# Shaping a nanobody interface against ArdR

The starting design was a 123-residue nanobody (VHH) directed at the antirestriction protein ArdR from Pseudomonas, of which the sequence below may be one domain. Every structure and outcome here reflects a computational model's picture of the interface rather than an experiment.

Target sequence: MGWRSRVSNLDRLLPPGPIRTGNSGMTNLCAALRATANKWRKINQDHRGGIVLIWQGAVYGWKDALRDASHERPGVFAVDETGHIFIASGGDEYNGAKGWVAADLDKQ

Starting nanobody: EVQLVESGGGLVQPGRSLTLSCAASGFTVRYEVMGWYRQAPGKQRELVAAIIYELTFYQDSVKGRFTISRDNAKNSIYLQMNSLRPEDTALYYCAIILRLSLDVSRSDEENYWGQGTQVTVSS

Folding the sequences together gives this model.
């Protein structure tokens, strides 16, 4: 898998760019995840559909469908082509997640 | 098998603080999407805060006042509630979140729920 547990706290928590102060809310997280996925898809147009895999603000992979949560670390985000967001949840770091949790974080 | 037991609710004056606790058994909190919901009388249950690993999410009305945390050794999550307001009055539930949404029109019936702990903020 493409994540790096040895990176600095800045690299671990945020994508490159300005440091955000505190938690800016669920709407900002959803927007950031979608923007990150869309930027990746613009560069990787041969990877249509599926889900873009994001760990701590950085894309590390892609899958052709929302499947195989056990191949991913708990806490990974997945973003599909329509902007639906999912979180890998349960399991552990060694065996991977138990499932994908649908996240609709931008409504309030 | 799975159990969530909330505690720490009570009657407090506006501006005061409370800490809610949720003791979990039958699973490991470390790897789950978990959170706190609240339900005021006559209203739908709404997400207050959620945690997975180092990421936290807060409803806008509590951001900056409430803090969710996890203690993996005690298999527990907490909600520190500061600067409490009368509108925070509600029954507070700990949950394993299967669908993380702020949209009250979306179903949360598939979550695992605790029994709830009452928080009342009144002069």
């Amino acid at each position: 898998m493409g994540w790096r547990s040895r990176v600095s706290n800045l690299d671990r928590l945020l994508p490159p760019g300005p440091i955000r102060t505190g938690n800016s809310g669920m709407t900002n997280l959803c927007a950031a995840l979608r923007a990150t996925a869309n930027k990746w898809r613009k560069i990787n147009q041969d990877h249509r559909g599926g889900i873009v895999l994001i760990w701590q603000g950085a894309v590390y992979g892609w899958k052709d469908a929302l499947r195989d949560a056990s191949h991913e670390r708990p806490g990974v985000f997945a973003v599909d082509e329509t902007g639906h967001i999912f979180i890998a949840s349960g399991g552990d770091e060694y065996n991977g997640a138990k499932g994908w949790v649908a996240a609709d974080l931008d409504k309030q | 098998e799975v159990q969530l037991v909330e505690s720490g609710g009570g009657l407090v004056q506006p501006g005061r603080s409370l800490t809610l606790s949720c003791a979990a058994s039958g699973f490991t909190v470390r790897y789950e999407v978990m959170g706190w919901y609240r339900q005021a009388p006559g209203k739908q249950r709404e997400l207050v805060a959620a945690i997975i690993y180092e990421l936290t999410f807060y409803q806008d009305s509590v951001k900056g006042r409430f803090t969710i945390s996890r203690d993996n050794a005690k298999n527990s999550i907490y909600l520190q509630m500061n600067s409490l307001r009368p509108e925070d009055t509600a029954l507070y539930y700990c949950a394993i979140i299967l669908r993380l949404s702020l949209d009250v029109s979306r179903s949360d019936e598939e979550n695992y729920w605790g029994q709830g702990t009452q928080v009342t903020v009144s002069s």

Numbering runs sequentially along each chain and follows no antibody scheme.

All three binding loops met the target. In CDR1, Tyr31 lay against ArdR Pro74 and the loop from Gly90 to Glu93, while Arg30 formed a salt bridge with ArdR Glu93. In CDR2, Ile52, Leu55 and Phe57 covered a hydrophobic target patch made of Met26, Leu29, Phe77 and Ile87. In CDR3, Leu100 and Leu102 made backbone hydrogen bonds with ArdR's C-terminal stretch, and Arg106 paired with ArdR Asp104.

## 1. Mutant R99E

R99E left predicted binding about the same as that of the starting design, which remained the running best. Arginine and glutamate alike only grazed ArdR Val101 and Ala102, which probably explains why this CDR3 position tolerated a charge reversal. A backbone hydrogen bond from binder Leu102 to ArdR Asp104 was lost at no evident cost.

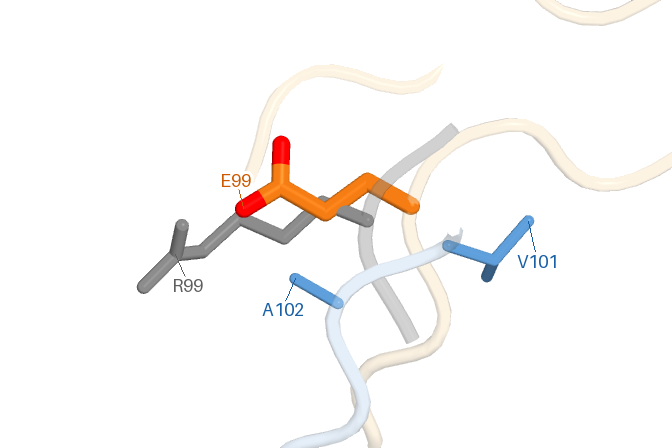
R99E beside ArdR Val101 and Ala102, with the old side chain in gray, the new one in orange and target residues in blue. In every panel, a dashed line is a polar contact in that particular model; only those that persist from model to model count as bonds in the text.

## 2. Mutant Y31V/R99S

Y31V/R99S was predicted to bind worse and could not be placed reliably on the target. Valine is too short to reproduce the broad contact of binder Tyr31 with ArdR Pro74 and Gly90 to Glu93. Since binder Arg99 had little contact to lose, Y31V is the likelier cause, though it was not tested alone.

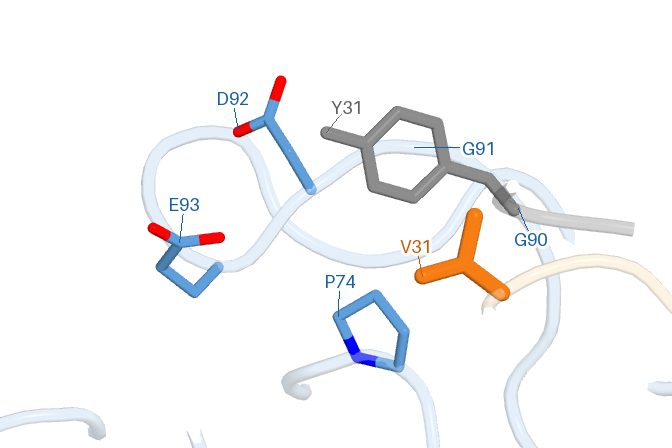
Y31V with ArdR Pro74 and the loop from Gly90 to Glu93.

## 3. Mutant E54G/S101D

With E54G/S101D, predicted binding was weaker, and the pose became uncertain. Binder Ser101 had rested on ArdR Asp104, so an aspartate there may have brought like charges together. Binder Glu54 had only brushed ArdR Gln56, but glycine could have loosened CDR2.

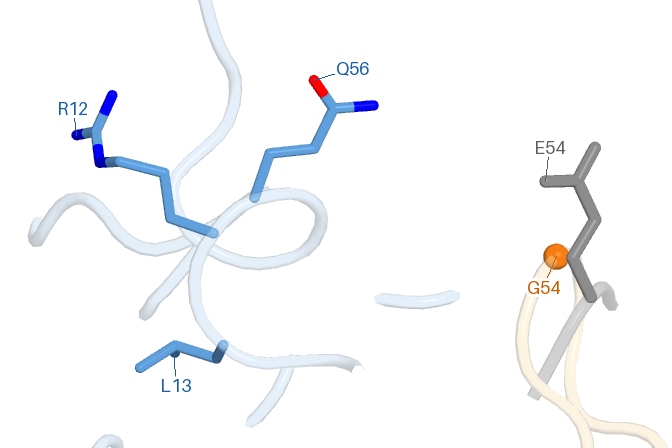
E54G with ArdR Arg12, Leu13 and Gln56.

## 4. Mutant I52H/S101H/L102E

I52H/S101H/L102E was a far poorer predicted binder, with no dependable placement. Binder Ile52 had covered ArdR Ile87, and binder Leu102 had lain against ArdR Met26, Lys107 and Gln108. Making both polar plausibly spoiled hydrophobic contact in two loops at once, while position 101 gained bulk beside ArdR Asp104. The three effects cannot be separated.

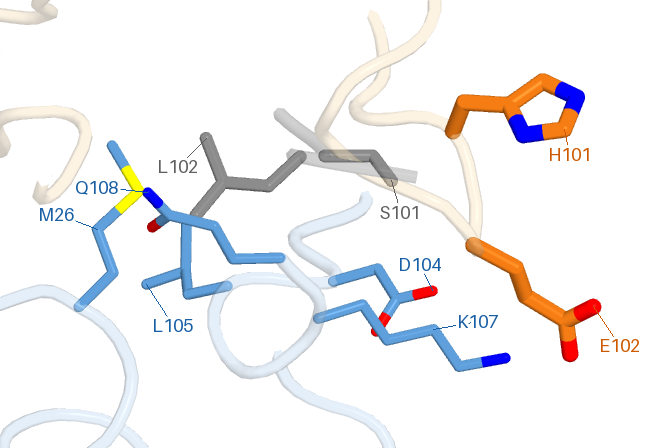
L102E and S101H, laid onto the earlier design's pose, near ArdR Met26, Asp104, Lys107 and Gln108.

## 5. Mutant Y31H/L100M

Y31H/L100M was predicted to diminish binding greatly, and no trustworthy complex emerged. Histidine offers the target's Gly90 to Glu93 loop a smaller, more polar ring than tyrosine. Binder Leu100 had touched ArdR Ala103 and Leu105 while its backbone bonded to ArdR Ala102 and Asp104, and a more flexible methionine may have supported that arrangement less well.

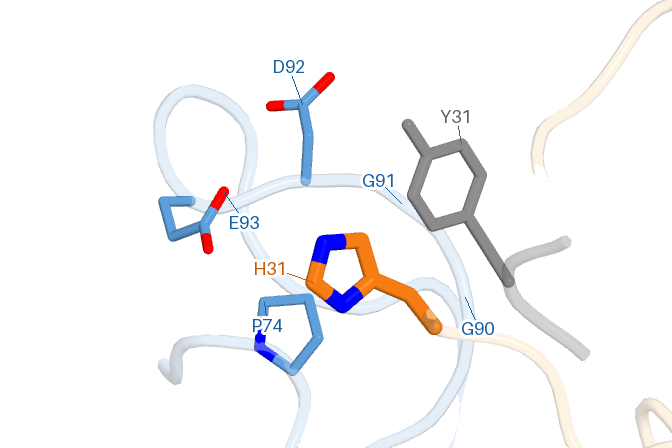
Y31H with ArdR Pro74 and Gly90 to Glu93.

## 6. Mutant Y53T/L55Y

Y53T/L55Y was predicted to bind better and became the running best. Binder Leu55 had contacted only ArdR Phe77, whereas tyrosine also reached ArdR Arg20, Met26 and Leu29. Threonine at position 53 gave up ArdR Trp55, Pro74 and a hydrogen bond to Glu93, settling against the target's Gly75.

Binder Glu54 gained a backbone hydrogen bond with ArdR Arg20, and binder Glu32 and Ile52 picked up ArdR Gly90 and Met26, respectively. Moving the aromatic ring along CDR2 seems to have seated the loop more fully on the hydrophobic patch.

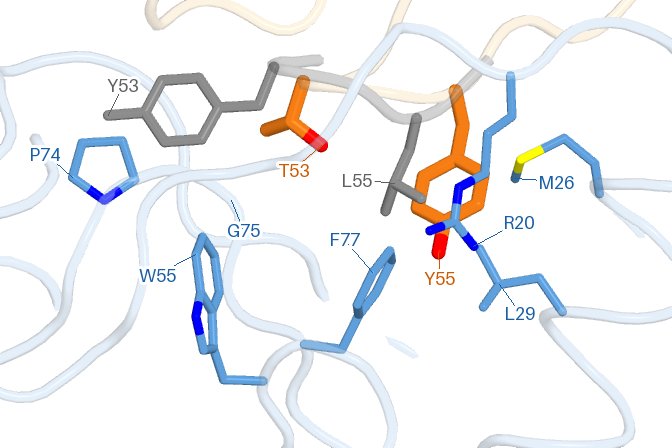
L55Y and Y53T among ArdR Arg20, Met26, Leu29, Trp55, Pro74, Gly75 and Phe77.

## 7. Mutant Y55L/R99E

Predicted binding was weaker for Y55L/R99E than for the new running best. Leucine kept ArdR Arg20, Leu29 and Phe77 and added Thr21, but lost the target's Met26. Binder Glu54 lost its backbone bond to ArdR Arg20, and binder Phe57 left ArdR Asn23. Position 99 stayed peripheral, and R99E had been neutral in the starting design, so removing the tyrosine was probably responsible.

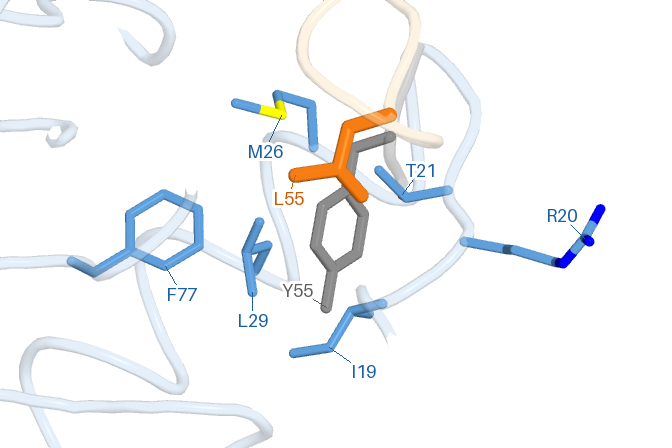
Y55L with ArdR Arg20, Thr21, Met26, Leu29 and Phe77.

## 8. Mutant I52Q

I52Q made predicted binding far weaker and left the nanobody without a convincing pose. Isoleucine had sat against ArdR Met26 and Ile87, two nonpolar side chains that offer an amide little hydrogen bonding. This single mutation isolates position 52, and the cost of burying a polar group is a reasonable explanation.

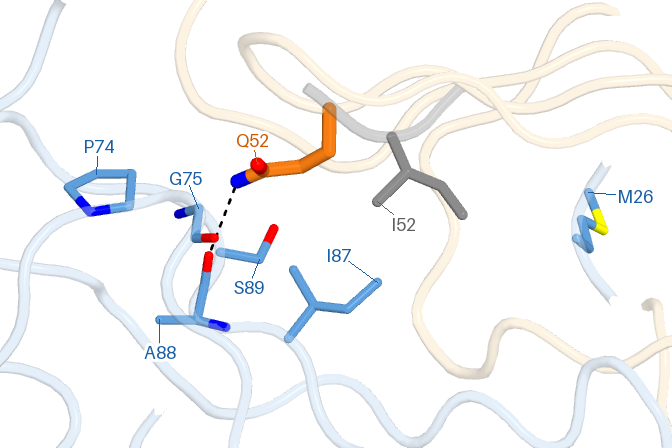
I52Q with ArdR Met26, Ile87 and nearby residues.

## 9. Mutant T56M/F57S

T56M/F57S was predicted to bind far worse. Binder Thr56 had hydrogen-bonded to the backbone of ArdR Arg20 and Gly22, and methionine, which has no hydroxyl, made only glancing contact. Binder Phe57 had covered ArdR Asn23, Met26 and Leu105, a surface that serine scarcely reached. Although binder Tyr58 gained ArdR Thr21, binder Glu32, Val33 and Glu54 all lost contacts, suggesting that the disturbance spread as far as CDR1.

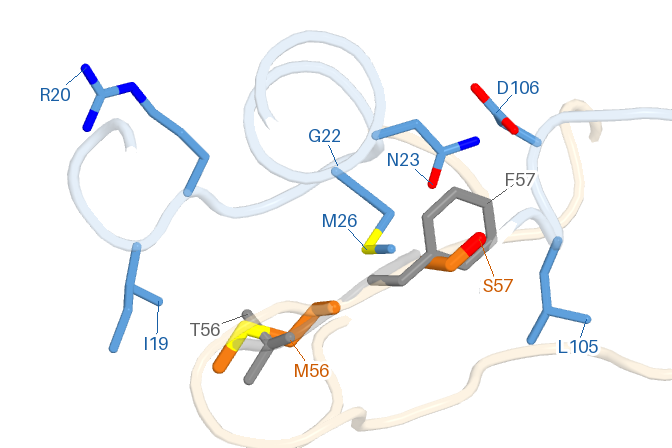
T56M and F57S with ArdR Arg20, Gly22, Asn23, Met26 and Leu105.

## 10. Mutant S101I/V104Y

S101I/V104Y gave a poorer predicted binder. Binder Ser101 had lightly touched ArdR Asp104, but isoleucine met ArdR Leu66 and Phe86 instead. Binder position 104 made no lasting contact as either residue. CDR1 gained a hydrogen bond to ArdR Ser89 but lost packing against ArdR Ile87, Gly90 and Glu93. The new hydrophobic contact may have come at the price of a shifted pose.

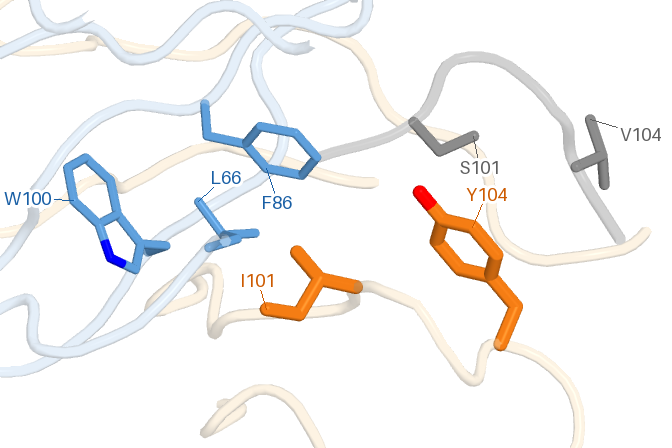
S101I and V104Y, with the old binder laid onto the new pose, near ArdR Leu66, Phe86 and Trp100.

## 11. Mutant Y31G/I52V/L100D

For Y31G/I52V/L100D, predicted binding was much weaker, and the binding mode was unresolved. The mutations removed the ring facing ArdR Gly90 to Glu93, shortened the side chain on ArdR Met26 and Ile87, and put a charge where leucine had met ArdR Ala103 and Leu105. Any of them could have contributed.

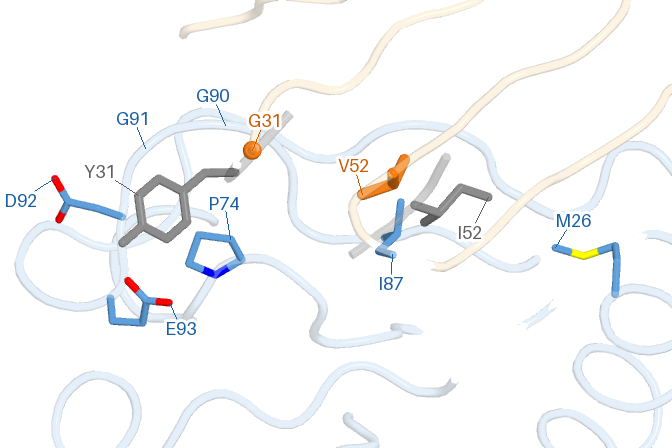
Y31G and I52V with ArdR Met26, Pro74, Ile87 and Gly90 to Glu93.

## 12. Mutant L102F

L102F was predicted to boost binding and was carried forward. Leucine had been touching ArdR Leu105 and Gln108, whereas phenylalanine touched ArdR Met26 and Gln108. The larger ring probably helped CDR3 reach the hydrophobic patch. Binder Asp103 also gained a salt bridge with ArdR Lys107, and binder Phe57 reached ArdR Leu29, although binder Ile52, Thr53 and Glu54 each gave up some contact.

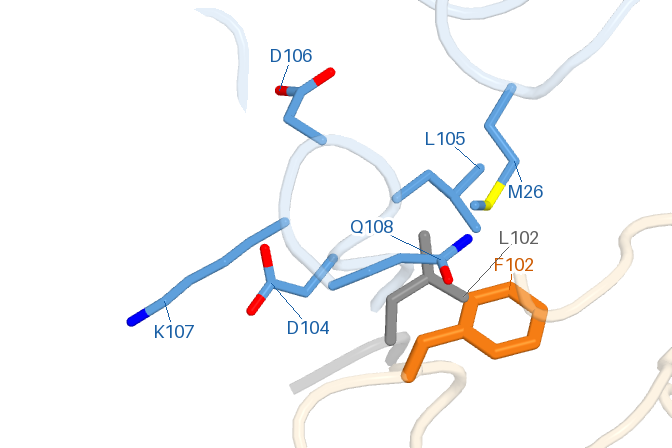
L102F with ArdR Met26 and the stretch from Asp104 to Gln108.

## 13. Mutant T53Y/I97P

T53Y/I97P made no appreciable difference to predicted binding, so mutant 12 remained the running best. Tyrosine lay against ArdR Pro74 and Gly75, where threonine had hardly made contact. Position 97 in CDR3 only skimmed ArdR Val101 before and after. Binder Leu98 gained a backbone bond with ArdR Ala102, but losses may have offset the gains, among them the hydrogen bond from binder Glu32 to ArdR Ser89.

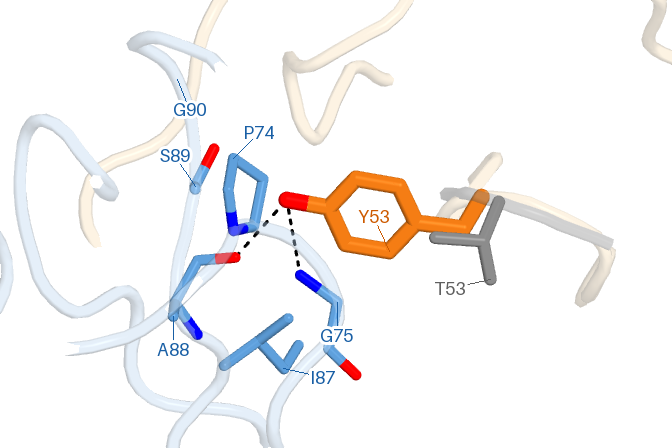
T53Y with ArdR Pro74, Gly75 and Ile87 to Gly90.

## 14. Mutant I52W/S101Y/F102S

I52W/S101Y/F102S was predicted to bind worse. Tryptophan spread over ArdR Met26, Phe77 and Ile87, tyrosine met ArdR Ala102 and Asp104, and serine bonded to the backbone of ArdR Asp104 and Lys107. These added contacts do not explain the result. Losing the ring of binder Phe102 from ArdR Met26, along with the salt bridge to ArdR Lys107, may have mattered more.

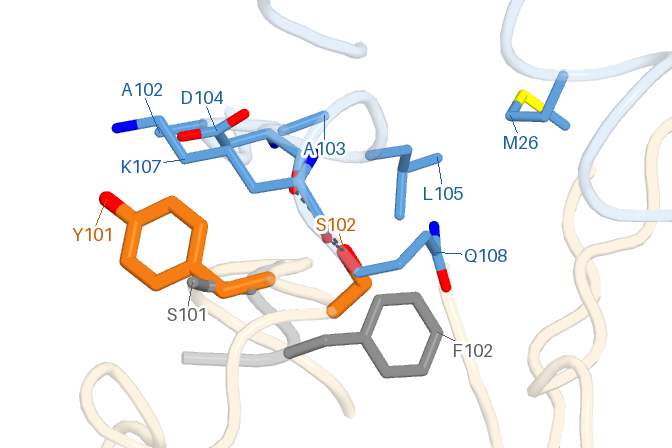
F102S and S101Y with ArdR Met26, Ala102, Asp104, Leu105, Lys107 and Gln108.

## 15. Mutant E32S/F57I/Y58H

E32S/F57I/Y58H was a better predicted binder and took over as the running best. Isoleucine kept phenylalanine's contacts with ArdR Met26 and Leu105 and exchanged the target's Leu29 for Asn23. The backbone hydrogen bond at binder position 58 moved from ArdR Gln108 to Asn23, while serine at 32 largely let go of ArdR Ser89 and Gly90.

Binder Glu54 regained its bond with ArdR Arg20, and binder Tyr55 traded ArdR Phe77 for Met26. A closer fit of CDR2 along ArdR Arg20 to Met26 may have outweighed the loss of the salt bridge to ArdR Lys107, but no single mutation can be credited.

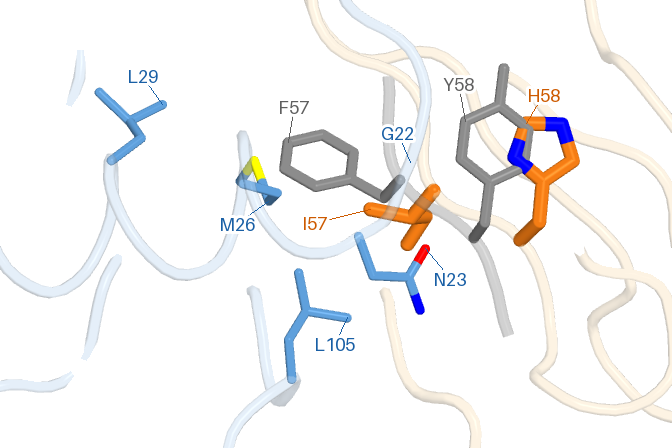
F57I and Y58H with ArdR Gly22, Asn23, Met26, Leu29 and Leu105.

## 16. Mutant T53Y/I97P

With T53Y/I97P added to mutant 15, predicted binding was stronger, and both mutations were kept. Threonine had touched only ArdR Gly75. Tyrosine added ArdR Pro74 and Ile87 and hydrogen-bonded to the backbone of ArdR Gly75 and Ala88. Proline itself stayed marginal, but it may have stiffened CDR3, where Leu98 again bonded to ArdR Ala102 and binder Leu100 shifted from ArdR Ala103 and Leu105 to Val101.

The same pair had been neutral in mutant 13. The intervening changes at positions 32, 57 and 58 perhaps let the tyrosine settle more deeply, an example of how a mutation's value depends on its background.

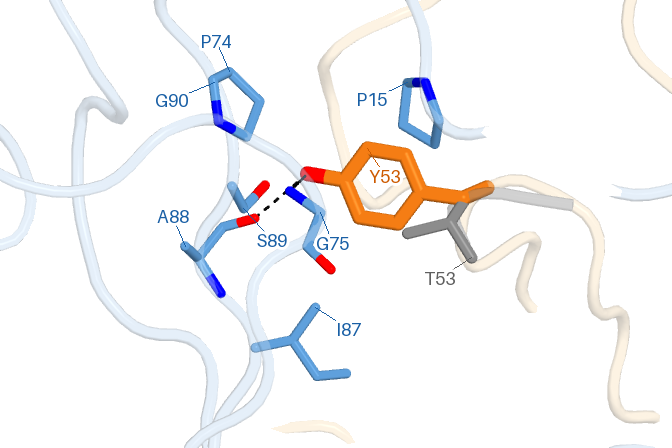
T53Y with ArdR Pro15, Pro74, Gly75 and Ile87 to Gly90.

## The final design

Mutant 16 was the best overall and was predicted to bind far better than the start, with a confidently modelled interface. It carried E32S/L55Y/F57I/Y58H/I97P/L102F, position 53 having returned to tyrosine.

Final nanobody: EVQLVESGGGLVQPGRSLTLSCAASGFTVRYSVMGWYRQAPGKQRELVAAIIYEYTIHQDSVKGRFTISRDNAKNSIYLQMNSLRPEDTALYYCAIPLRLSFDVSRSDEENYWGQGTQVTVSS

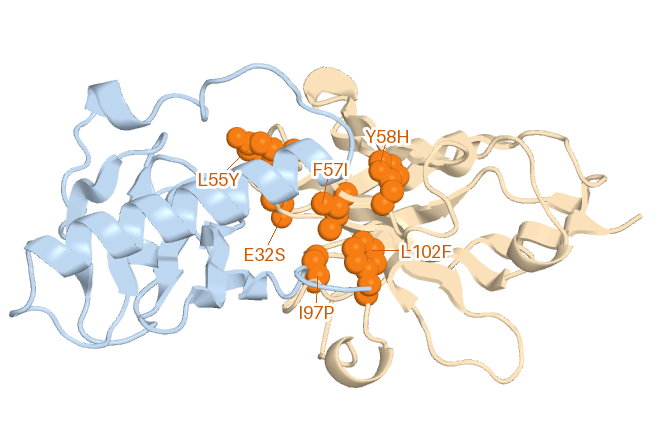
The final complex, with ArdR in pale blue, the nanobody in pale orange and side chains that differ from the start as orange spheres.

## What ArdR wants from a binder

The predictions favored hydrophobic cover over ArdR Met26, Leu29, Ile87 and Leu105. On the binder, that meant isoleucine at 52, tyrosine at 55, a sizeable nonpolar residue at 57 and phenylalanine at 102. They also favored binder Tyr31 along ArdR Gly90 to Glu93 and, in a suitable background, binder Tyr53 together with Pro97.

Backbone hydrogen bonds flanked this core in the favored designs. Binder Glu54 and Thr56 paired with ArdR Arg20, and binder Leu98 and Leu100 ran along ArdR Ala102 to Asp104. Binder position 99 tolerated either charge.

The clearest thing to avoid was a polar side chain at binder position 52. On the less direct evidence of combined mutations, the predictions also disfavored smaller residues at 31, serine at 57, polar residues at 102, and replacement of binder Thr56, Leu100 or Ser101. Added bulk and extra contacts were not enough by themselves to improve predicted binding.